The target is the bacterial UPF0102 protein UY78_C0012G0010, or a domain of it. Its site combines an arginine-rich helical face with neighboring loops and strands that carry hydrophobic and acidic side chains.

Target sequence: MPSPKRQIGDLGEGVACKYLETKGFRILERNYLRKWGEIDIVAEKAKTLYFVEVKTVSREPREMAASPISRGEPGSGHRPEENVHYRKVQRLRRAIQTYILDRKIKDSQEWQFDIVCVYLDEANKKAKVEVLENIIL

Starting antibody Fv: VH: QITLKESGPTLVKPTQTLTLTCTVSGFSVSYHEVNWIRQPPGKALEWLGVIYSKDYKYYNAAFMSRLTITKDNSKNQVVLTMNNMDPVDTATYYCARPSLKSLFGGFAYWGQGTLVTVSS VL: DIQMTQSPSSLSASVGDRVTITCKASQDIEDYLAWYQQKPGKAPKLLIYDASRRFTGVPDRFSGSGYGTDFTFTISSLQPEDIATYFCQQDYDIPLTFGQGTKLEIK

Structure prediction before any mutation:
């Protein structure tokens, strides 16, 4: 049986896929795992390829005012988008590179990386979805 | 096909500002990064910086006080501006990007380069 | 900054020879390393990325290996058209840095 943390993550990923489908995305892949990393969701909309990381937090949406997503220099730390570090970005790009090679995607293909934050309140059967679009990779 | 081409002045006087434009084709600068790299005559390549989006970029600290990289998505161009040029800045300047296959610093696509000479 | 040190700085070899060039990083860069070929007056040409992967269209006589700090680039059987300067480059962290190059000549 999967751990409680794994079960919460699986539920969050399901919510993310449903959300994306309601926004007109077509889900191409889930849990694309290779030696260098994992891509949670690969989706397509209007001939653009979307590589999606799902972050799931099991707590009340009101208490989750700050987004957990960050990019930029390590150590600034006070905003979620600033937690993404160059080296972490490089590992995500490595996973995307592997997908591109496996599927023989052309170098001219338009793509972006999005982060879908799912805030679950399992007790009240509620979910809040927040999307950070076009995170630089 | 993916192409990049550098354009701008080939002769600059000391203390002047250099502006180079990288015009790209076969991809959109909205979705792909562009790097600037230079090579002084007979010397190693030097990475200057990268722009991913209009506001997300990294500069080499050695040049960051006088270096600006911007992009114009509507023209599909990336612009390098370097202030206070000195004869030691004489180099061939390239714009480049990785392939999707080598997404990291493995630069698969290079412009032909433009030699910029800094002299009186 | 991560220093990339190549060895040798130049070499001469005969057609058909096996050629080996090394690159040492001043710190652990895992396999975030590329190799380039550059001919006079031309932009660099990517040969190897991720330390060991050949880029599209690159002949299989070119290979790379290594992990961490010590990397090797090999031409298994030197051809006349392989006269060039070869550079390594790390992309583990900014600033991205290049080796000083190895000038390869044919005897």
């Amino acid at each position: 049986m999967p751990s409680p943390k794994r079960q919460i993550g699986d539920l969050g990923e399901g919510v993310a896929c449903k959300y994306l489908e309601t926004k007109g995305f077509r889900i191409l892949e889930r849990n694309y795992l290779r030696k260098w990393g994992e891509i949670d969701i690969v989706a397509e909309k209007a001939k653009t390829l979307y590589f999606v990381e799902v972050k799931t937090v099991s707590r009340e949406p009101r208490e989750m005012a700050a987004s957990p997503i960050s990019r930029g220099e390590p150590g600034s730390g006070h905003r979620p988008e600033e937690n993404v570090h160059y080296r972490k970005v490089q590992r995500l790009r490595r996973a995307i590179q592997t997908y591109i090679l496996d599927r023989k995607i052309k170098d001219s293909q338009e793509w972006q990386f999005d982060i879908v934050c799912v805030y679950l309140d399992e007790a009240n059967k509620k979910a809040k979805v927040e999307v950070l679009e076009n995170i630089i990779l | 096909q993916i192409t990049l081409k550098e354009s701008g002045p080939t002769l600059v006087k000391p203390t002047q500002t250099l502006t180079l434009t990288c015009t790209v084709s076969g991809f959109s600068v909205s979705y792909h990064e562009v790097n600037w790299i230079r090579q002084p005559p007979g010397k190693a390549l030097e990475w200057l910086g990268v722009i991913y989006s209009k506001d997300y970029k990294y500069y080499n600290a050695a040049f960051m006080s006088r270096l600006t990289i911007t992009k114009d998505n509507s023209k599909n161009q990336v612009v390098l501006t370097m202030n206070n040029m000195d004869p030691v800045d004489t180099a061939t300047y390239y714009c480049a990007r990785p392939s999707l296959k080598s997404l990291f610093g493995g630069f698969a696509y290079w412009g032909q380069g433009t030699l910029v000479t800094v002299s009186s | 900054d991560i220093q990339m040190t190549q060895s040798p700085s130049s070499l001469s070899a005969s057609v058909g020879d096996r050629v080996t060039i090394t690159c040492k990083a001043s710190q652990d860069i895992e396999d975030y390393l590329a190799w380039y070929q550059q001919k006079p007056g031309k932009a660099p040409k990517l040969l190897i990325y991720d330390a060991s992967r050949r880029f599209t269209g690159v002949p299989d006589r070119f290979s790379g290996s290594g992990y961490g700090t010590d990397f090797t680039f090999t031409i298994s059987s030197l051809q006349p058209e392989d006269i060039a300067t070869y550079f390594c480059q790390q992309d583990y962290d900014i600033p991205l840095t290049f080796g000083q190059g190895t000038k390869l000549e044919i005897k």

Residues are numbered sequentially along each chain, not by an antibody scheme. All structures and outcomes here are computed, not measured.

## Variant 1: Across the heavy-chain loops

In heavy-chain S28->H/Y52->M/R97->H, the original tyrosine rests on target I136 and L137, while the serine and arginine graze target E110 and D107, respectively. At a glance, the set seems to hurt predicted binding. No reliable pose emerges to show which replacement is responsible, and the starting design remains the current lead.

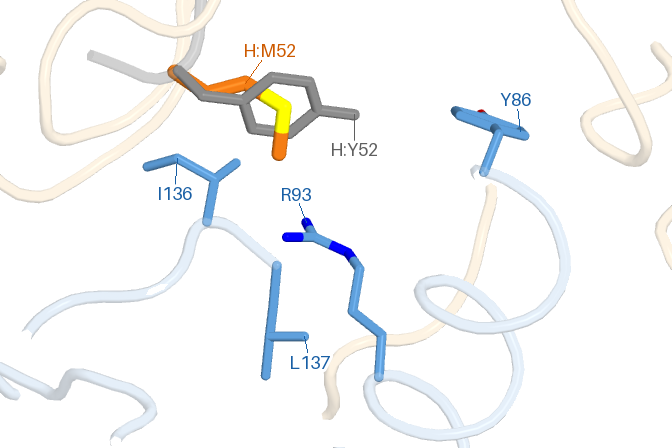
Heavy-chain Y52->M, overlaid on the earlier pose near target I136 and L137, with the old side chain gray, the new orange and target residues blue. Each close-up shows one of several predicted models, with close polar atoms joined by dashes; a bond that most other predictions lack is treated as absent in the text.

## Variant 2: CDR-H3 at the helix

Heavy-chain F104->V shrinks a side chain lying against target Q90, R93, R94 and Q97. With it in place, the binder is predicted to far outperform the current lead, which it replaces. Valine still packs against target Q90, R93 and R94. The backbones of heavy-chain L103 and V104 now hydrogen-bond to target Q97, while heavy-chain K101 loses that bond. Less bulk probably lets the loop settle better against the helix.

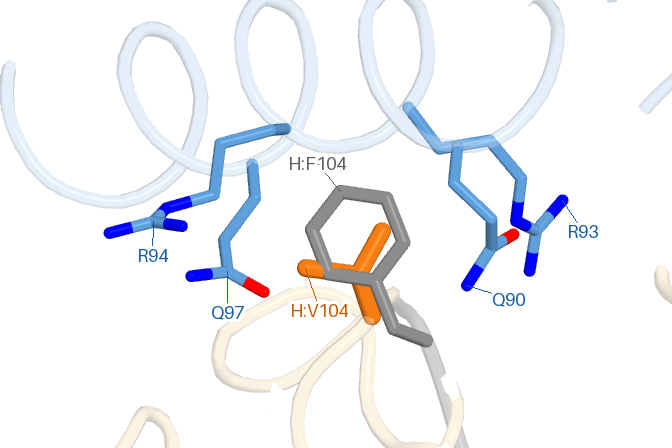
Heavy-chain F104->V beside target Q90, R93, R94 and Q97.

## Variant 3: Conservative exchanges

Heavy-chain Y59->F/V104->A accompanies light-chain D50->E. The tyrosine skims target G77, the valine meets the helix, and the aspartate bonds to target R94 and Q97. If you make these replacements, predicted binding stays about level. Phenylalanine engages target S76, alanine loses packing on target Q90, and glutamate keeps both bonds. Gains may offset losses.

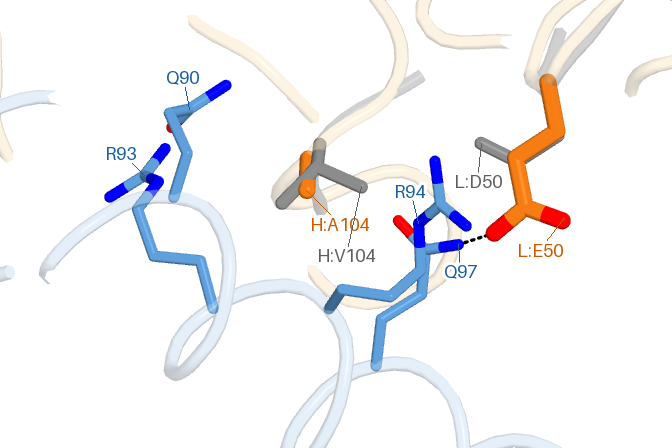
Heavy-chain V104->A and light-chain D50->E near target R93, R94 and Q97.

## Variant 4: Polar side chains

Heavy-chain G26->T/P98->E/L100->H replaces two residues grazing target S108 and R93, and a leucine nestled against target I100, D107, Q109 and W111. For this variant, predicted affinity falls. Histidine merely brushes target W111, and the new glutamate takes over the salt bridge from heavy-chain E33 to target R93. Lost hydrophobic packing is a plausible cause, though it is not isolated.

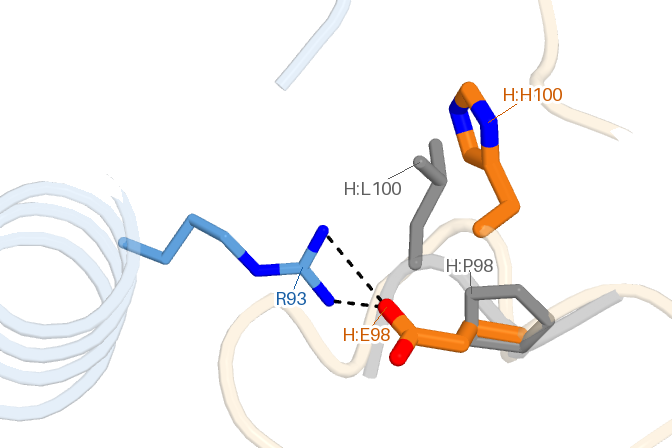
Heavy-chain P98->E/L100->H near target R93, with the old binder overlaid on the new pose.

## Variant 5: Charge in CDR-H2

Heavy-chain K54->D reverses the charge of a residue with no consistent target contact. Set against the current lead, this variant is predicted to be a far weaker binder. Without a dependable pose, contacts cannot explain why, although repulsion from nearby target E133 is possible.

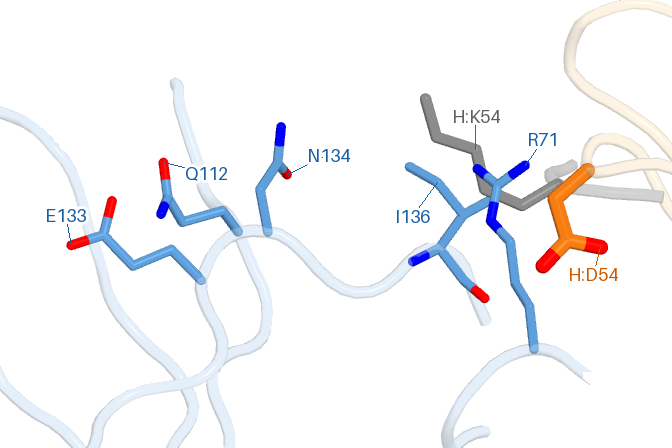
Heavy-chain K54->D near target E133 and N134.

## Variant 6: Acid to amide

Light-chain D91->N alters a residue with a backbone hydrogen bond to target Q90. The replacement looks neutral for predicted binding. The bond persists, presumably because it does not depend on side-chain charge.

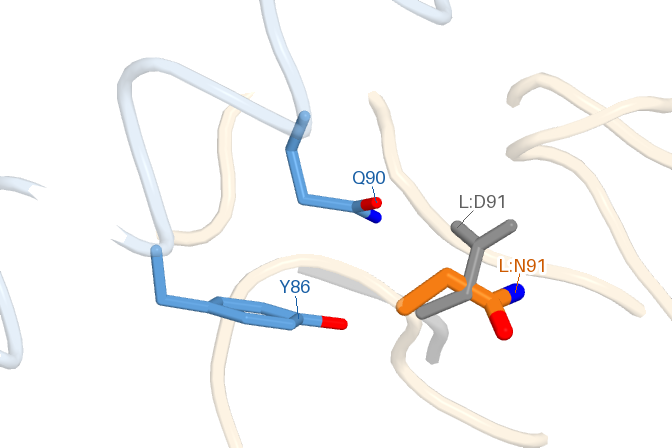
Light-chain D91->N beside target Y86 and Q90.

## Variant 7: Two CDR-H2 tyrosines

Heavy-chain Y56->N/Y58->N removes one ring skimming target H85 and I136 and another resting on target Y86. With both replacements, the binder roughly matches the current lead in predicted binding. The asparagines make only glancing contact, but hydrogen bonds gained elsewhere, to target W111 and D107, may compensate.

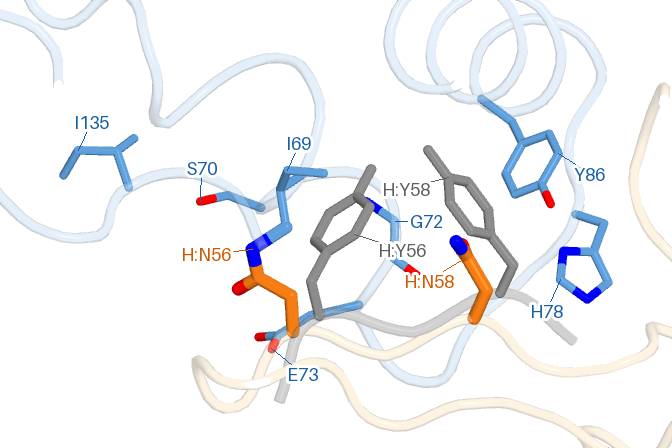
Heavy-chain Y56->N/Y58->N near target Y86 and I135.

## Variant 8: CDR-H1 with CDR-H2

In heavy-chain E33->R/Y52->I/S53->R, the original glutamate pairs with target R93, the tyrosine lies on target L137, and the serine grazes target N134. If you make all three, predicted binding drops sharply. The pose is uncertain, but exchanging a salt bridge for like charges beside target R93 may contribute.

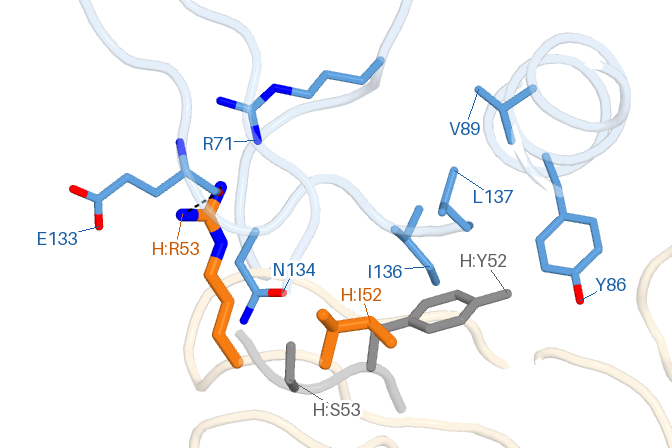
Heavy-chain Y52->I/S53->R near target N134, I136 and L137.

## Variant 9: Three separate loops

Heavy-chain G26->Y/Y52->R joins light-chain L96->Q. The old residues respectively brush target S108 and pack against target L137 and Y86. Predicted affinity stays about level. Arginine lies along target R93, I136 and L137 despite the like charge, while glutamine scarcely reaches target Y86. Added packing and new hydrogen bonds from light-chain D91 may balance these costs.

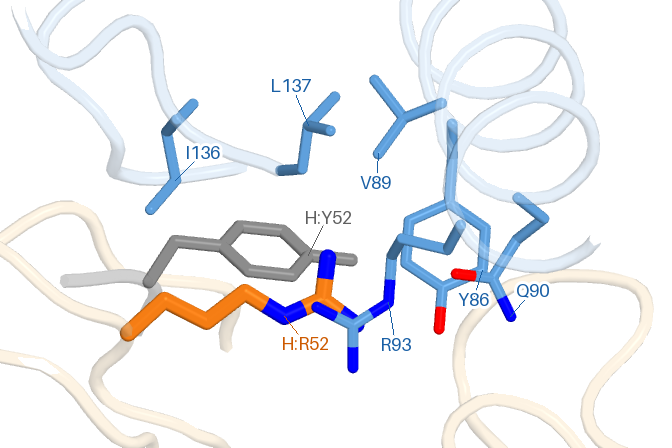
Heavy-chain Y52->R beside target R93, I136 and L137.

## Variant 10: Histidine, tyrosine and arginine

Heavy-chain H32->Y/Y58->L/R97->K replaces a histidine hydrogen-bonded to target W111 and the Q109 backbone, a tyrosine on target Y86, and an arginine grazing target D107. This variant is predicted to be a weaker binder than the current lead. Leucine keeps its contact, lysine has no steady partner, and the new tyrosine makes neither of the histidine's bonds. Those bonds seem the likeliest cost.

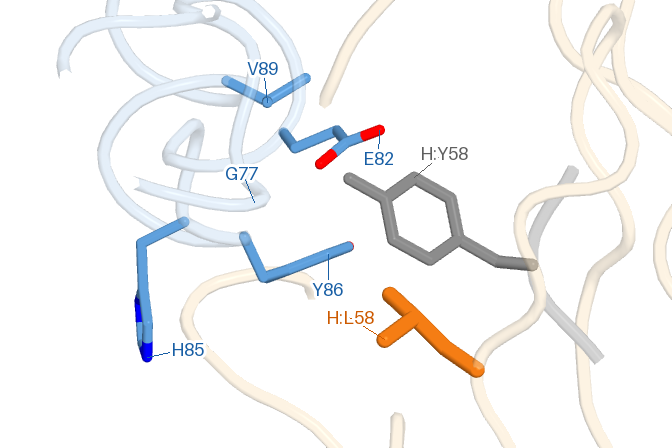
Heavy-chain Y58->L near target H85 and Y86.

## Variant 11: A single hydroxyl

Heavy-chain Y52->F removes the hydroxyl from a ring resting on target L137. Predicted binding seems essentially unchanged. Phenylalanine packs against target I136 and L137, suggesting that the hydroxyl is dispensable.

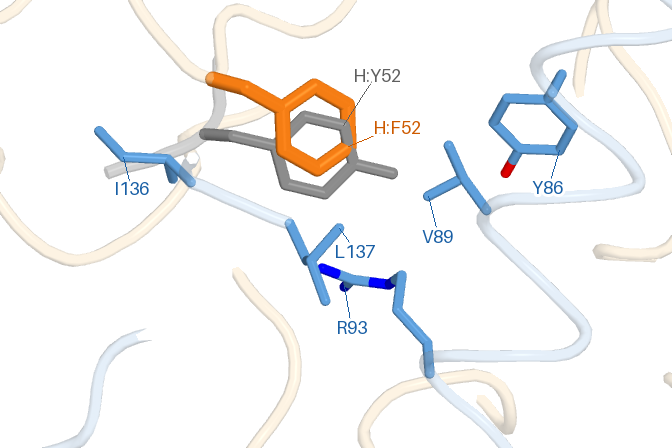
Heavy-chain Y52->F beside target I136 and L137.

## Variant 12: Both CDR3 loops

Heavy-chain S99->H and light-chain Y92->V replace a serine skimming target D107 and a tyrosine against target R87. With this pair, the binder is predicted to underperform the current lead. Both contacts survive, but heavy-chain L100 disengages from target D107, and heavy-chain E33 loses its salt bridge. The larger histidine may displace CDR-H3.

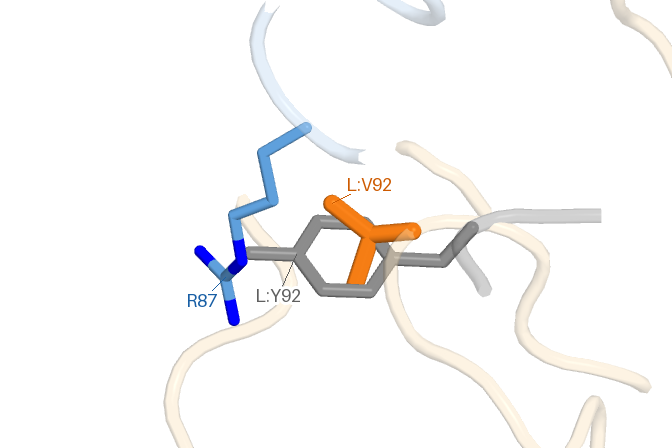
Light-chain Y92->V beside target R87.

## Variant 13: A CDR-H3 leucine

Heavy-chain L103->V shortens a side chain seated among target R93, I96, Q97 and W111. If you make this replacement, predicted binding goes down. Valine packs only against target R94, and neighboring backbone bonds to target D107 and Q97 disappear. Leucine's reach probably anchors the loop.

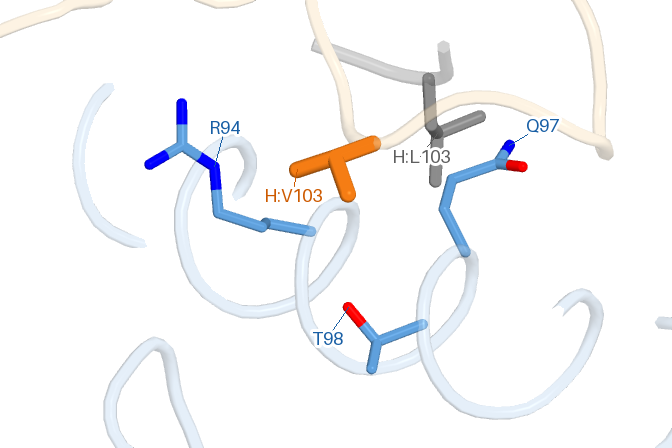
Heavy-chain L103->V near target R94 and Q97, with the old binder overlaid on the new pose.

## Variant 14: Bulk and charge

Heavy-chain S53->Y and light-chain Y32->E alter a serine brushing target N134 and a tyrosine lightly touching target Q90, R91 and R94. For this variant, predicted affinity falls steeply. No trustworthy pose results, and the faint original contacts do not explain the drop. Crowding by the new ring is one possibility.

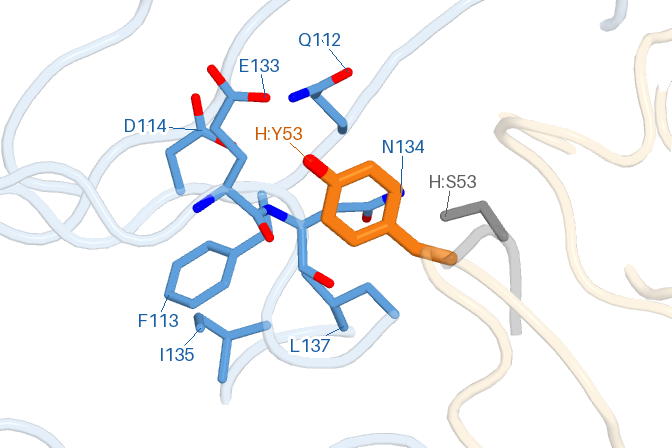
Heavy-chain S53->Y, overlaid on the earlier pose near target Q112 and N134.

## Variant 15: Facing the acidic loop

Heavy-chain H32->E/Y109->R replaces the histidine bonded to target Q109 and W111 and a tyrosine that packs against and hydrogen-bonds to target D107. Against the current lead, this variant is predicted to bind far more weakly. Its pose is unresolved, but lost hydrogen bonds and a glutamate near target D107 and E110 could both matter.

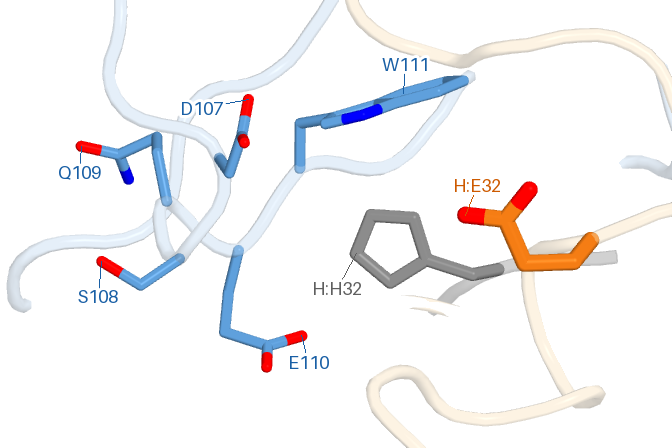
Heavy-chain H32->E near target D107, Q109, E110 and W111.

## Variant 16: Proline and aspartate

Heavy-chain P98->V and light-chain D91->S replace a proline grazing target R93 and an aspartate with a backbone bond to target Q90. The pair seems to help predicted binding, and the variant becomes the current lead. Both contacts persist. Heavy-chain R97 and S99 gain hydrogen bonds to target D107, and heavy-chain K101 regains its bond to target Q97, although heavy-chain V104 loses packing on target Q90. Removing proline may let CDR-H3 adjust, but neither replacement is tested alone.

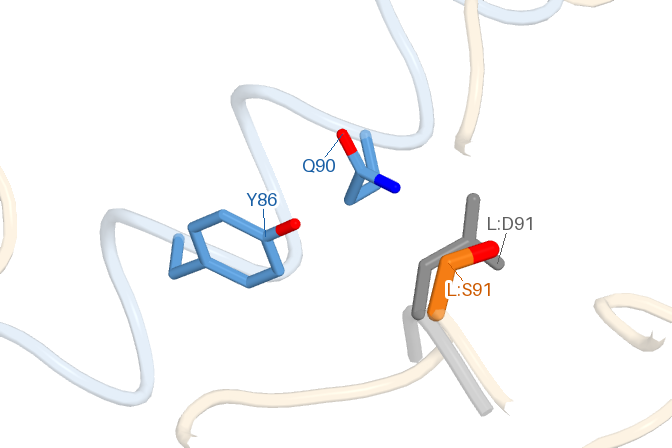
Light-chain D91->S beside target Y86 and Q90.

## Variant 17: CDR-H2 with CDR-L3

Heavy-chain K54->N/Y56->F accompanies light-chain D93->N. In the current lead, the lysine rests on target N134, the tyrosine meets target P74, G75 and I136, and the aspartate skims target N83, Y86 and R87. With these replacements, the binder is predicted to outperform that lead and is carried forward. Heavy-chain N54 hydrogen-bonds to the target N134 backbone, heavy-chain F56 meets target I69 and I136, and light-chain N93 packs against target N83 and R87. Better polar and hydrophobic matching may share the credit.

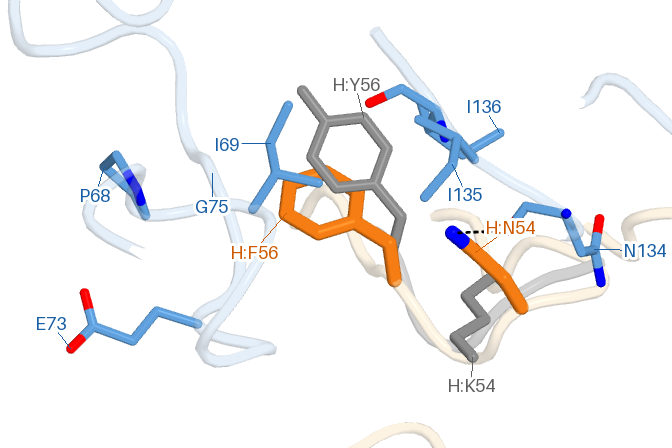
Heavy-chain K54->N/Y56->F near target I69, N134 and I136.

## What the target wants

The best design carries heavy-chain K54->N/Y56->F/P98->V/F104->V and light-chain D91->S/D93->N, and is predicted to bind far better than the start.

Final sequence: VH: QITLKESGPTLVKPTQTLTLTCTVSGFSVSYHEVNWIRQPPGKALEWLGVIYSNDFKYYNAAFMSRLTITKDNSKNQVVLTMNNMDPVDTATYYCARVSLKSLVGGFAYWGQGTLVTVSS VL: DIQMTQSPSSLSASVGDRVTITCKASQDIEDYLAWYQQKPGKAPKLLIYDASRRFTGVPDRFSGSGYGTDFTFTISSLQPEDIATYFCQQSYNIPLTFGQGTKLEIK

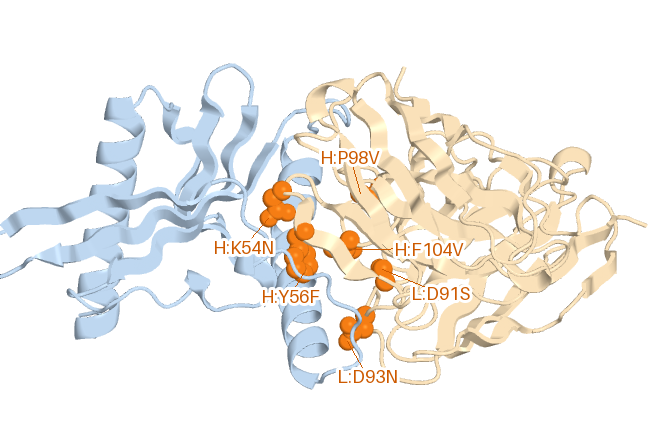
The final complex, with the target pale blue, the binder pale orange and side chains that differ from the start as orange spheres.

The predictions favor a CDR-H3 with leucines at heavy-chain 100 and 103 reaching the hydrophobic patch around target W111, a compact residue at heavy-chain 104, and hydrogen bonds to target Q97 and D107. Around it, they favor keeping acids opposite the helix: heavy-chain E33 for target R93, and light-chain D31 and D50 for target R94. Heavy-chain H32 and Y109 supply hydrogen bonds to the acidic loop, while a neutral amide at heavy-chain 54 and a hydrophobic ring at 56 appear to suit target N134 and I136.

Single replacements argue against phenylalanine at heavy-chain 104, valine at 103 and aspartate at 54. Less certainly, because the evidence comes from combinations, the predictions disfavor bulk at heavy-chain 53 or 99, replacing heavy-chain H32 or L100, and reversing the charge of heavy-chain E33.